# Reshaping a nanobody against a bacterial cupin domain

The nanobody covers a largely hydrophobic surface of a bacterial cupin type-2 domain-containing protein, made of β-strands and neighboring loops. All structures and binding effects here are computed predictions and may be mistaken.

Target sequence: MEPFIVTLEPATVKASKTSVHDGEEFIFVLEGEMEVILGNHTDVLYPGDSIYYDSNIPHRVQCHQDKMTRILAVLYTSNI

Starting nanobody: EVQLVESGGGLVQAGGSLRLSCVASGIIKKSSVQAWYRQPPGNERDWVATIVNGEPFYADSVKGRFTVSRDNAKNTLYLQMNSLEPEDTATYYCWDLDNDIWGQGTLVTVSS

Here is the predicted structure of the unmutated complex.
Amino acid sequence: MEPFIVTLEPATVKASKTSVHDGEEFIFVLEGEMEVILGNHTDVLYPGDSIYYDSNIPHRVQCHQDKMTRILAVLYTSNI
Amino acid sequence: EVQLVESGGGLVQAGGSLRLSCVASGIIKKSSVQAWYRQPPGNERDWVATIVNGEPFYADSVKGRFTVSRDNAKNTLYLQMNSLEPEDTATYYCWDLDNDIWGQGTLVTVSS
């Protein structure tokens, strides 16, 4: 389990791209508001909210409505 | 084998202060993310504060009144609670994300 903080800024929303990879992700919103796109579903998470998903689902995360957002991300890899 | 034990709860008058402690026992992995949650009577557990590598983050309801901190030498997480209000009445739990463990909780009662 490898936790790290990510800052999502309005300037990066246009550059964000959908990700697909092995493993699972846990995201916890620390500040701001995060928009998460999982497959065809979009949701907005607020500070204290978390989400856990299979990274094989196409996914993208970005700040919501130009609010600079800080999240805790934990990546779980399927090894061995 | 790893346990978290909260302490410092009790009965306090509105406007008062308490400091909660959460002591980790046993051999633990690196602990970079720890949090405080609280469960008001008859309600769901609510997020209070998180500390990530020493950087604190707070729920809006406690900003400016509560301070989370950690003493790495003592494996102890603290929650300093000031300007307590009756709405702060809850059982307070510590959580360690890296080890995925919760403490048993310490009760805080704020009387008007």

Numbering is sequential along each chain. Replaced residues belong to the binder, and the residues they touch belong to the target unless stated otherwise. Each candidate is built from the running best and compared with it.

## T50L + D98I

T50 in CDR2 rests on L30, while D98 in CDR3 only grazes M1 and P3. What happens when both become hydrophobic?

The candidate outperforms the start in silico and becomes the running best. L50 reaches F28 as well as L30, and I98 packs against M1 and P3. Nonpolar side chains probably suit these greasy partners better.

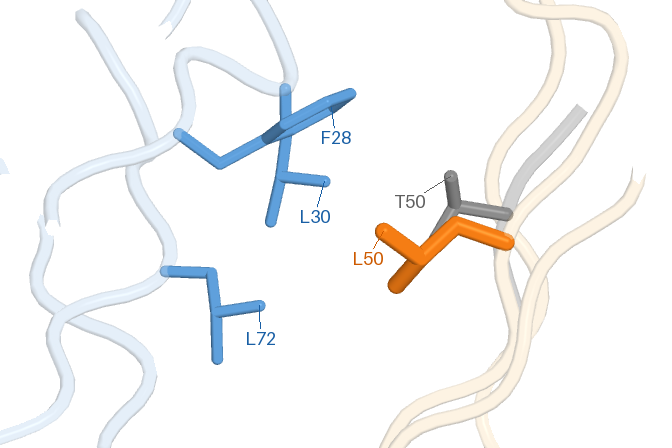
T50L beside target F28, L30 and L72, with the old side chain gray, the new one orange and target residues blue. Throughout, dashed lines are the polar contacts of just the one model drawn; a bond that most other predictions lack is treated as absent in the text.

## V52Y + G54D

In CDR2, V52 touches I5 and L72, and G54 has no lasting contact. How do tyrosine and aspartate fare?

The pair is predicted to be helpful and is kept. Y52 retains both contacts, adds P3 and hydrogen-bonds to its backbone. D54 stays clear of the target, so the tyrosine is the likelier contributor.

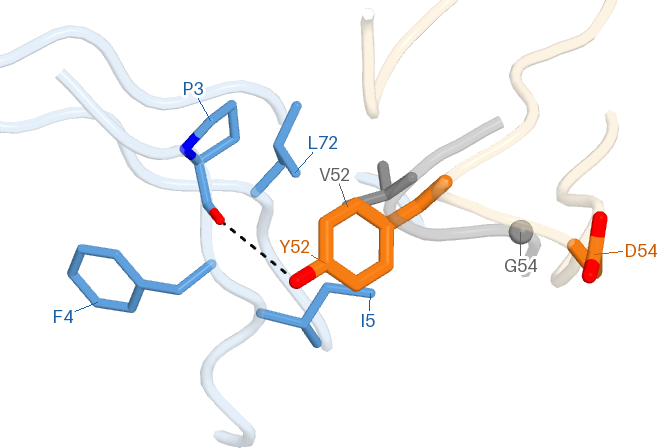
V52Y + G54D with target P3, F4, I5 and L72.

## S32N + Y52L + D100L

S32 in CDR1 brushes P3, Y52 holds P3, I5 and L72, and D100 in CDR3 is free. What follows from replacing all three?

The candidate underperforms badly in silico and is dropped. No reliable pose emerges. Leucine cannot supply tyrosine's hydrogen bond, which may contribute.

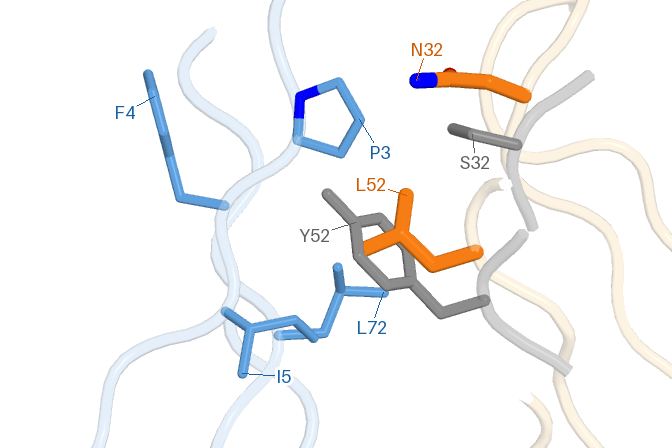
Y52L + S32N with target P3, I5 and L72.

## Y52R + F57M

Y52 anchors on P3, while F57 in CDR2 spans I5, L30, E31 and R70. How do long, flexible side chains compare?

They are predicted to destabilize the complex severely and are discarded. The binding arrangement becomes uncertain, perhaps because two rigid packing surfaces disappear together.

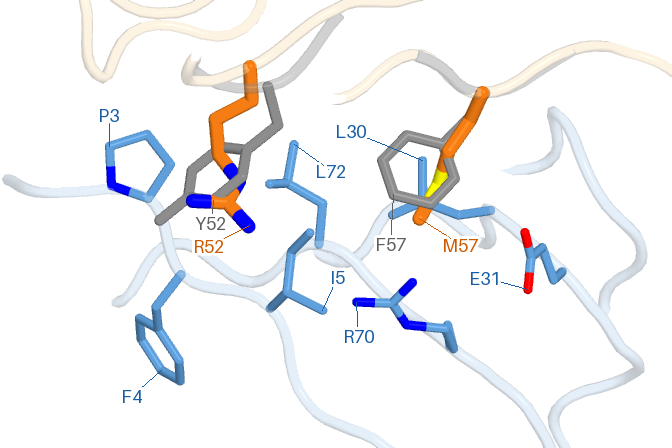
Y52R + F57M laid onto the earlier pose, near target P3, I5, L30 and R70.

## I28L + Q34L + Y52V

I28 and Q34 in CDR1 make no steady contact, whereas Y52 touches P3, I5 and L72. What do two leucines and a valine do?

This candidate is predicted to bind worse and is set aside. The leucines remain off the target, and V52 touches only I5. Lost reach and the missing hydrogen bond are the likely causes.

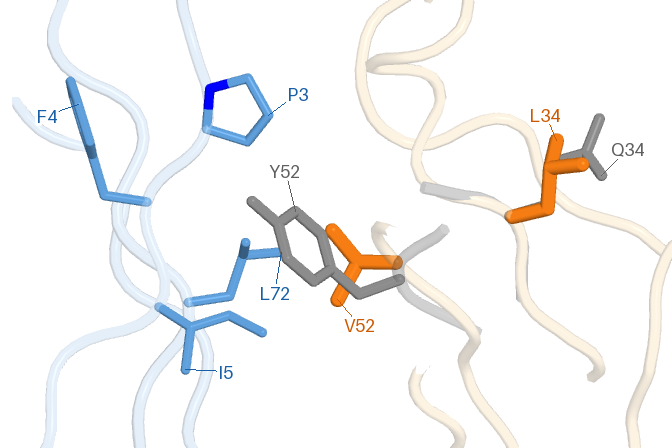
Y52V + Q34L with target P3, I5 and L72.

## F57N + I98W

F57 covers I5, L30, E31 and R70, and I98 sits on P3. What if the first turns polar and the second aromatic?

The combination is predicted to be very harmful and is rejected. Without a trustworthy pose, lost packing at 57 cannot be separated from possible crowding at 98.

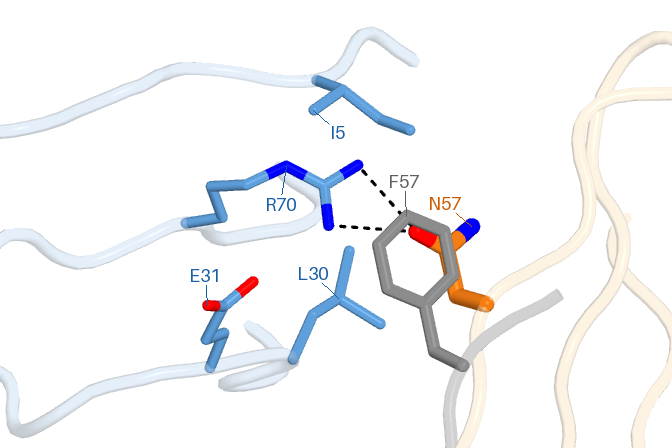
F57N with target I5, L30, E31 and R70.

## K30E + P56T + W95V

K30 in CDR1 and P56 in CDR2 lack steady contacts, and W95 in CDR3 skims F26. Do these peripheral replacements matter?

Together they are predicted to stabilize the complex, giving a new running best. None of the new residues holds the target, but binder L97 gains F28, and I98 moves from P3 to F26 and V74. Removing the bulky tryptophan may let CDR3 settle differently.

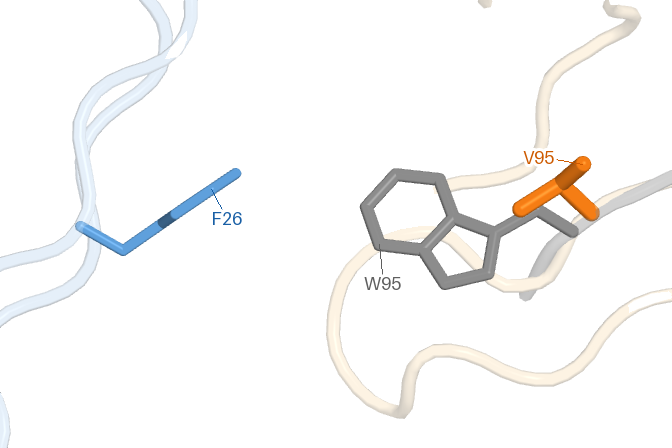
W95V beside target F26.

## F57I + I98L

F57 lies across I5, L30, E31 and R70, and I98 now meets F26 and V74. What comes of two replacements that stay hydrophobic?

The candidate is predicted to bind much worse and is dropped. The pose shifts: I57 touches only L30 and L72, while L98 meets F26, Y76 and the target's own Y52. Isoleucine may be a poor substitute for a broad, flat ring.

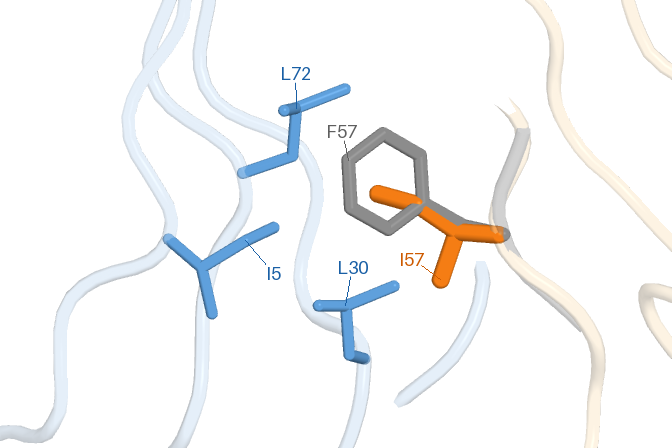
F57I near target I5, L30 and L72, with the old binder laid onto the new pose.

## S31N + V33L + L50I + E55H

In CDR1, S31 grazes E2 and P3, and V33 contacts P3 and L72. In CDR2, L50 covers F28 and L30, and E55 forms a salt bridge with R70. How does this set fare?

It underperforms by a wide margin in silico and is not kept. The binder shifts, taking L33 to F26 and V74, I50 to F28 and L72, and H55 to P3. New hydrogen bonds to Y76 and G48 apparently cannot offset losing the salt bridge and binder Y52's hold on P3.

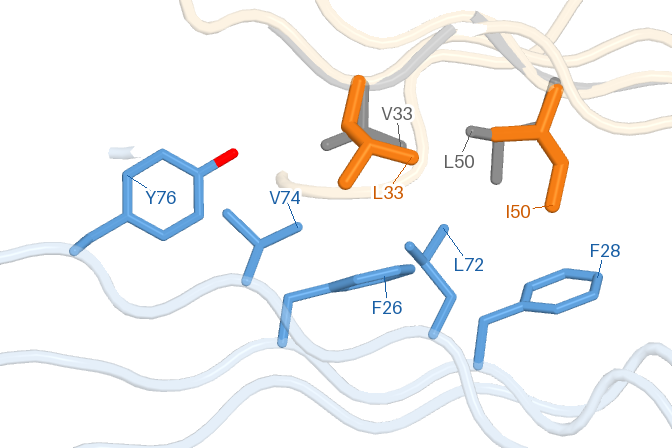
V33L + L50I near target F26, F28, L72 and V74, with the old binder laid onto the new pose.

## S31R + Y52L + F57Y

S31 lies lightly against E2 and P3, Y52 bonds to P3, and F57 reaches R70. What do arginine, leucine and tyrosine bring?

A large destabilization is predicted, so the running best stands. R31 gains a salt bridge with E2, but L52 gives up the hydrogen bond and L72. Both Y57 and binder E55 lose R70. The new charge pair seems too little compensation.

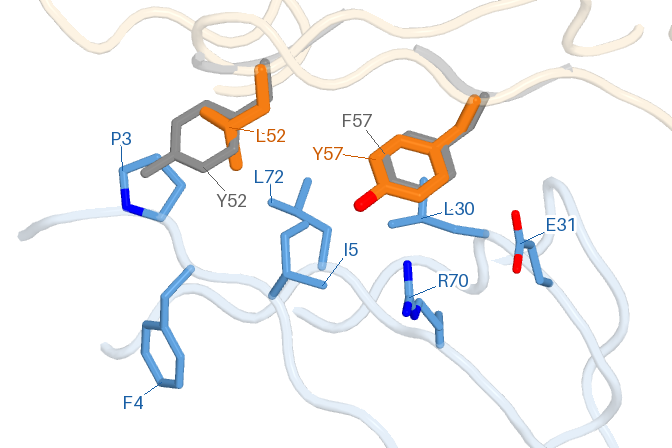
Y52L + F57Y with target P3, I5, L30, R70 and L72.

## Y52R + F57N

Y52 and F57 share I5 and extend to P3 and L30, respectively. What happens with polar residues at both?

The predicted effect is strongly harmful, and neither is retained. No dependable pose is found, plausibly because polar groups cover this hydrophobic patch poorly.

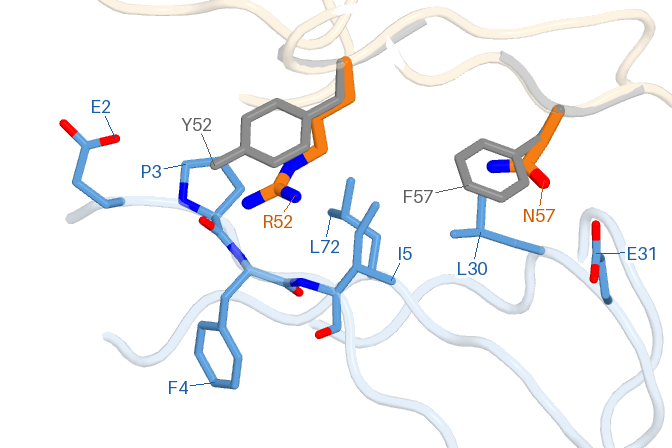
Y52R + F57N laid onto the earlier pose, near target P3, I5, L30 and L72.

## I28L + Q34L + N53Q + I98L

I28, Q34 and CDR2's N53 have no steady partners, while I98 touches F26 and V74. What do three leucines and a glutamine change?

This candidate outperforms the running best in silico and takes its place. L98 adds P3 while keeping F26 and V74, and the others stay off the target. Leucine's shape may bridge these partners better. The result also points to Y52V and F57I as the liabilities in the earlier candidates sharing these leucines.

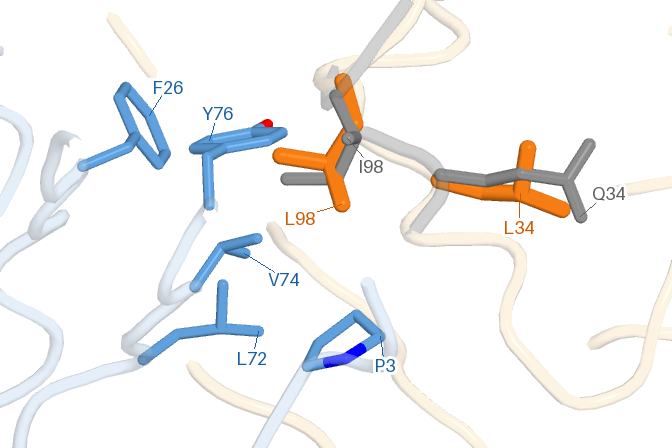
I98L + Q34L with target P3, F26 and V74.

## E30K + S31N + L50T + Y52V

E30 is free, S31 skims E2 and P3, L50 covers F28 and L30, and Y52 grips P3, I5 and L72. What if three revert and 31 becomes asparagine?

Predicted binding is worse, and the candidate is discarded. T50 hardly reaches its partners, V52 keeps only I5, and binder E55 loses a contact with I5. The smaller side chains probably leave the interface underfilled.

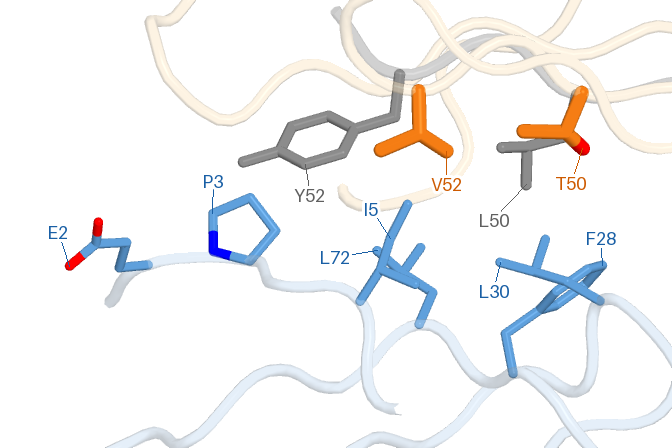
Y52V + L50T with target P3, I5, F28, L30 and L72.

## V33Y + E55T + F57S + L98V

V33 touches P3 and L72, E55 and F57 meet I5 and R70, and L98 spans P3, F26 and V74. How does enlarging one and shrinking three work out?

The set is predicted to bind far worse and is dropped. The binder docks differently, with Y33 hydrogen-bonding to E25, T55 on L8, and S57 and V98 making only glancing contacts. The original fit presumably depends on some of the replaced side chains.

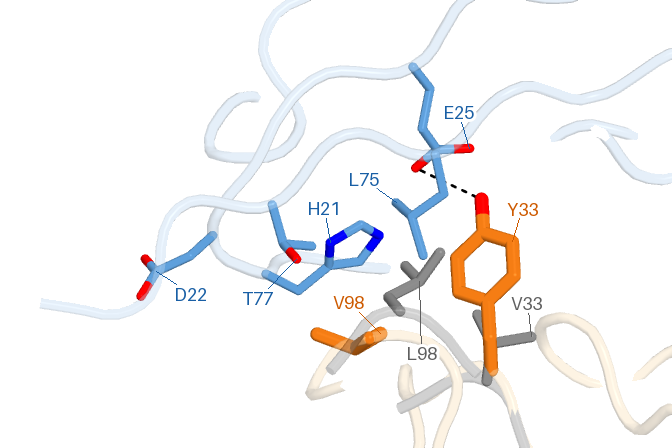
V33Y + L98V near target H21, E25 and L75, with the old binder laid onto the new pose.

## S31M + Y52W + E55Y

S31 brushes E2 and P3, Y52 bonds to P3, and E55 pairs with R70. What does more bulk do?

It is predicted to be highly harmful and is not adopted. In a shifted pose, M31 and W52 hydrogen-bond to Y76, and Y55 lies on P3. The P3 hydrogen bond and R70 salt bridge vanish, suggesting that the larger residues fit the original arrangement poorly.

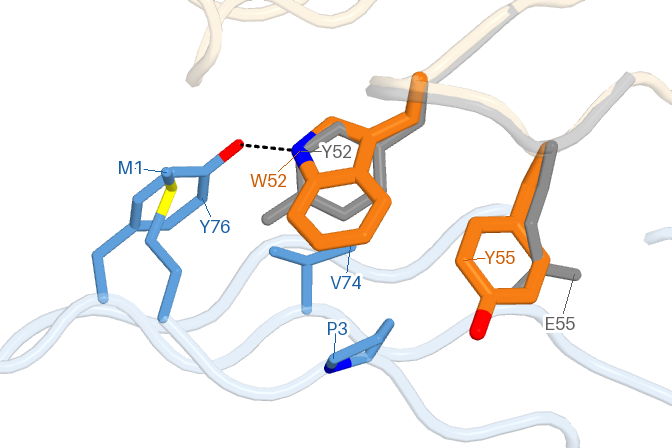
Y52W + E55Y near target M1, P3, V74 and Y76, with the old binder laid onto the new pose.

## E55M + F57V + L97Q

E55 and F57 both contact I5 and R70, and L97 in CDR3 packs against F26 and F28. How do these replacements fare?

The candidate underperforms heavily in silico and is rejected. Its pose is unresolved. Removing a charge, a ring and a hydrophobic contact together leaves the cause unclear.

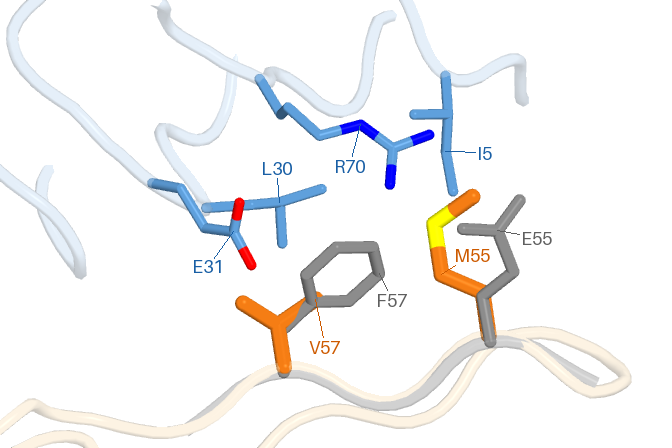
F57V + E55M laid onto the earlier pose, near target I5, L30, E31 and R70.

## L97M + L98F

L97 covers F26 and F28, and L98 touches P3, F26 and V74. What about other hydrophobic shapes here?

Much worse binding is predicted, so both leucines stay. M97 loses F26, while F98 adds L72. The ring may crowd its neighbor, though the contacts hardly explain so large a drop.

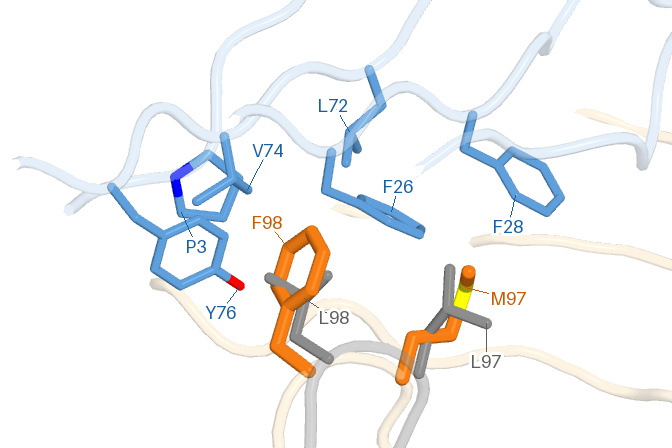
L98F + L97M with target P3, F26, F28, L72 and V74.

## S31I + L50F

S31 grazes E2 and P3, and L50 sits on F28 and L30. What follows from larger hydrophobic residues?

The pair is predicted to destabilize the complex greatly and is discarded. I31 has no steady contact, while F50 keeps both partners and adds L72. The contacts do not account for the loss, though crowding is possible.

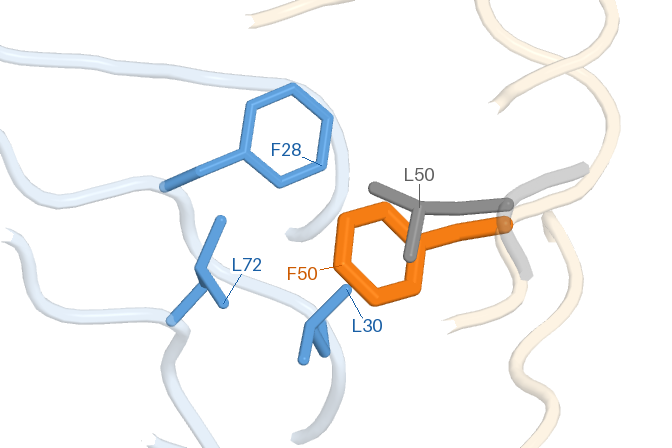
L50F with target F28, L30 and L72.

## What this target wants

The overall best is the candidate made by I28L + Q34L + N53Q + I98L. It is predicted to bind far better than the start, with a confidently modelled interface.

Final nanobody: EVQLVESGGGLVQAGGSLRLSCVASGILKESSVLAWYRQPPGNERDWVALIYQDETFYADSVKGRFTVSRDNAKNTLYLQMNSLEPEDTATYYCVDLLNDIWGQGTLVTVSS

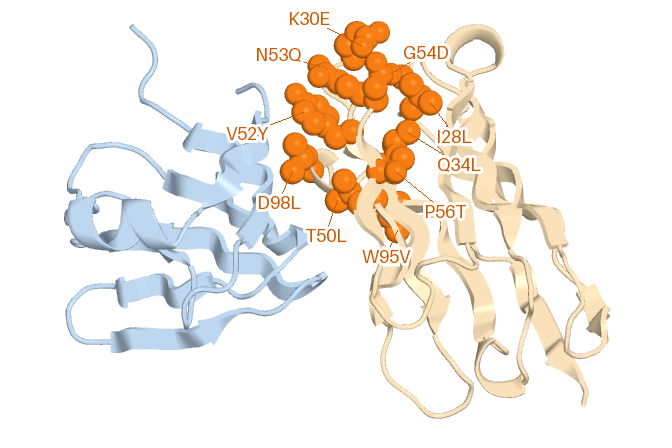
The final complex, with the target pale blue, the binder pale orange and side chains that differ from the start as orange spheres.

The predictions favor close hydrophobic packing with two polar anchors. In CDR2, they favor leucine at 50 over F28 and L30, tyrosine at 52 bonding to the P3 backbone, glutamate at 55 pairing with R70, and phenylalanine at 57 across I5 and L30. Leucines at 97 and 98 cover F26, F28, P3 and V74. Binder V33 fits against P3 and L72, and framework W47 rests on F28, P47 and G48.

The predictions discourage replacing binder Y52 or F57, removing the charge at 55, and placing rings at 50 or 98. Because replacements always came in groups, these preferences are inferences. Added bulk and new contacts are no guarantee of better predicted binding, especially when the pose moves.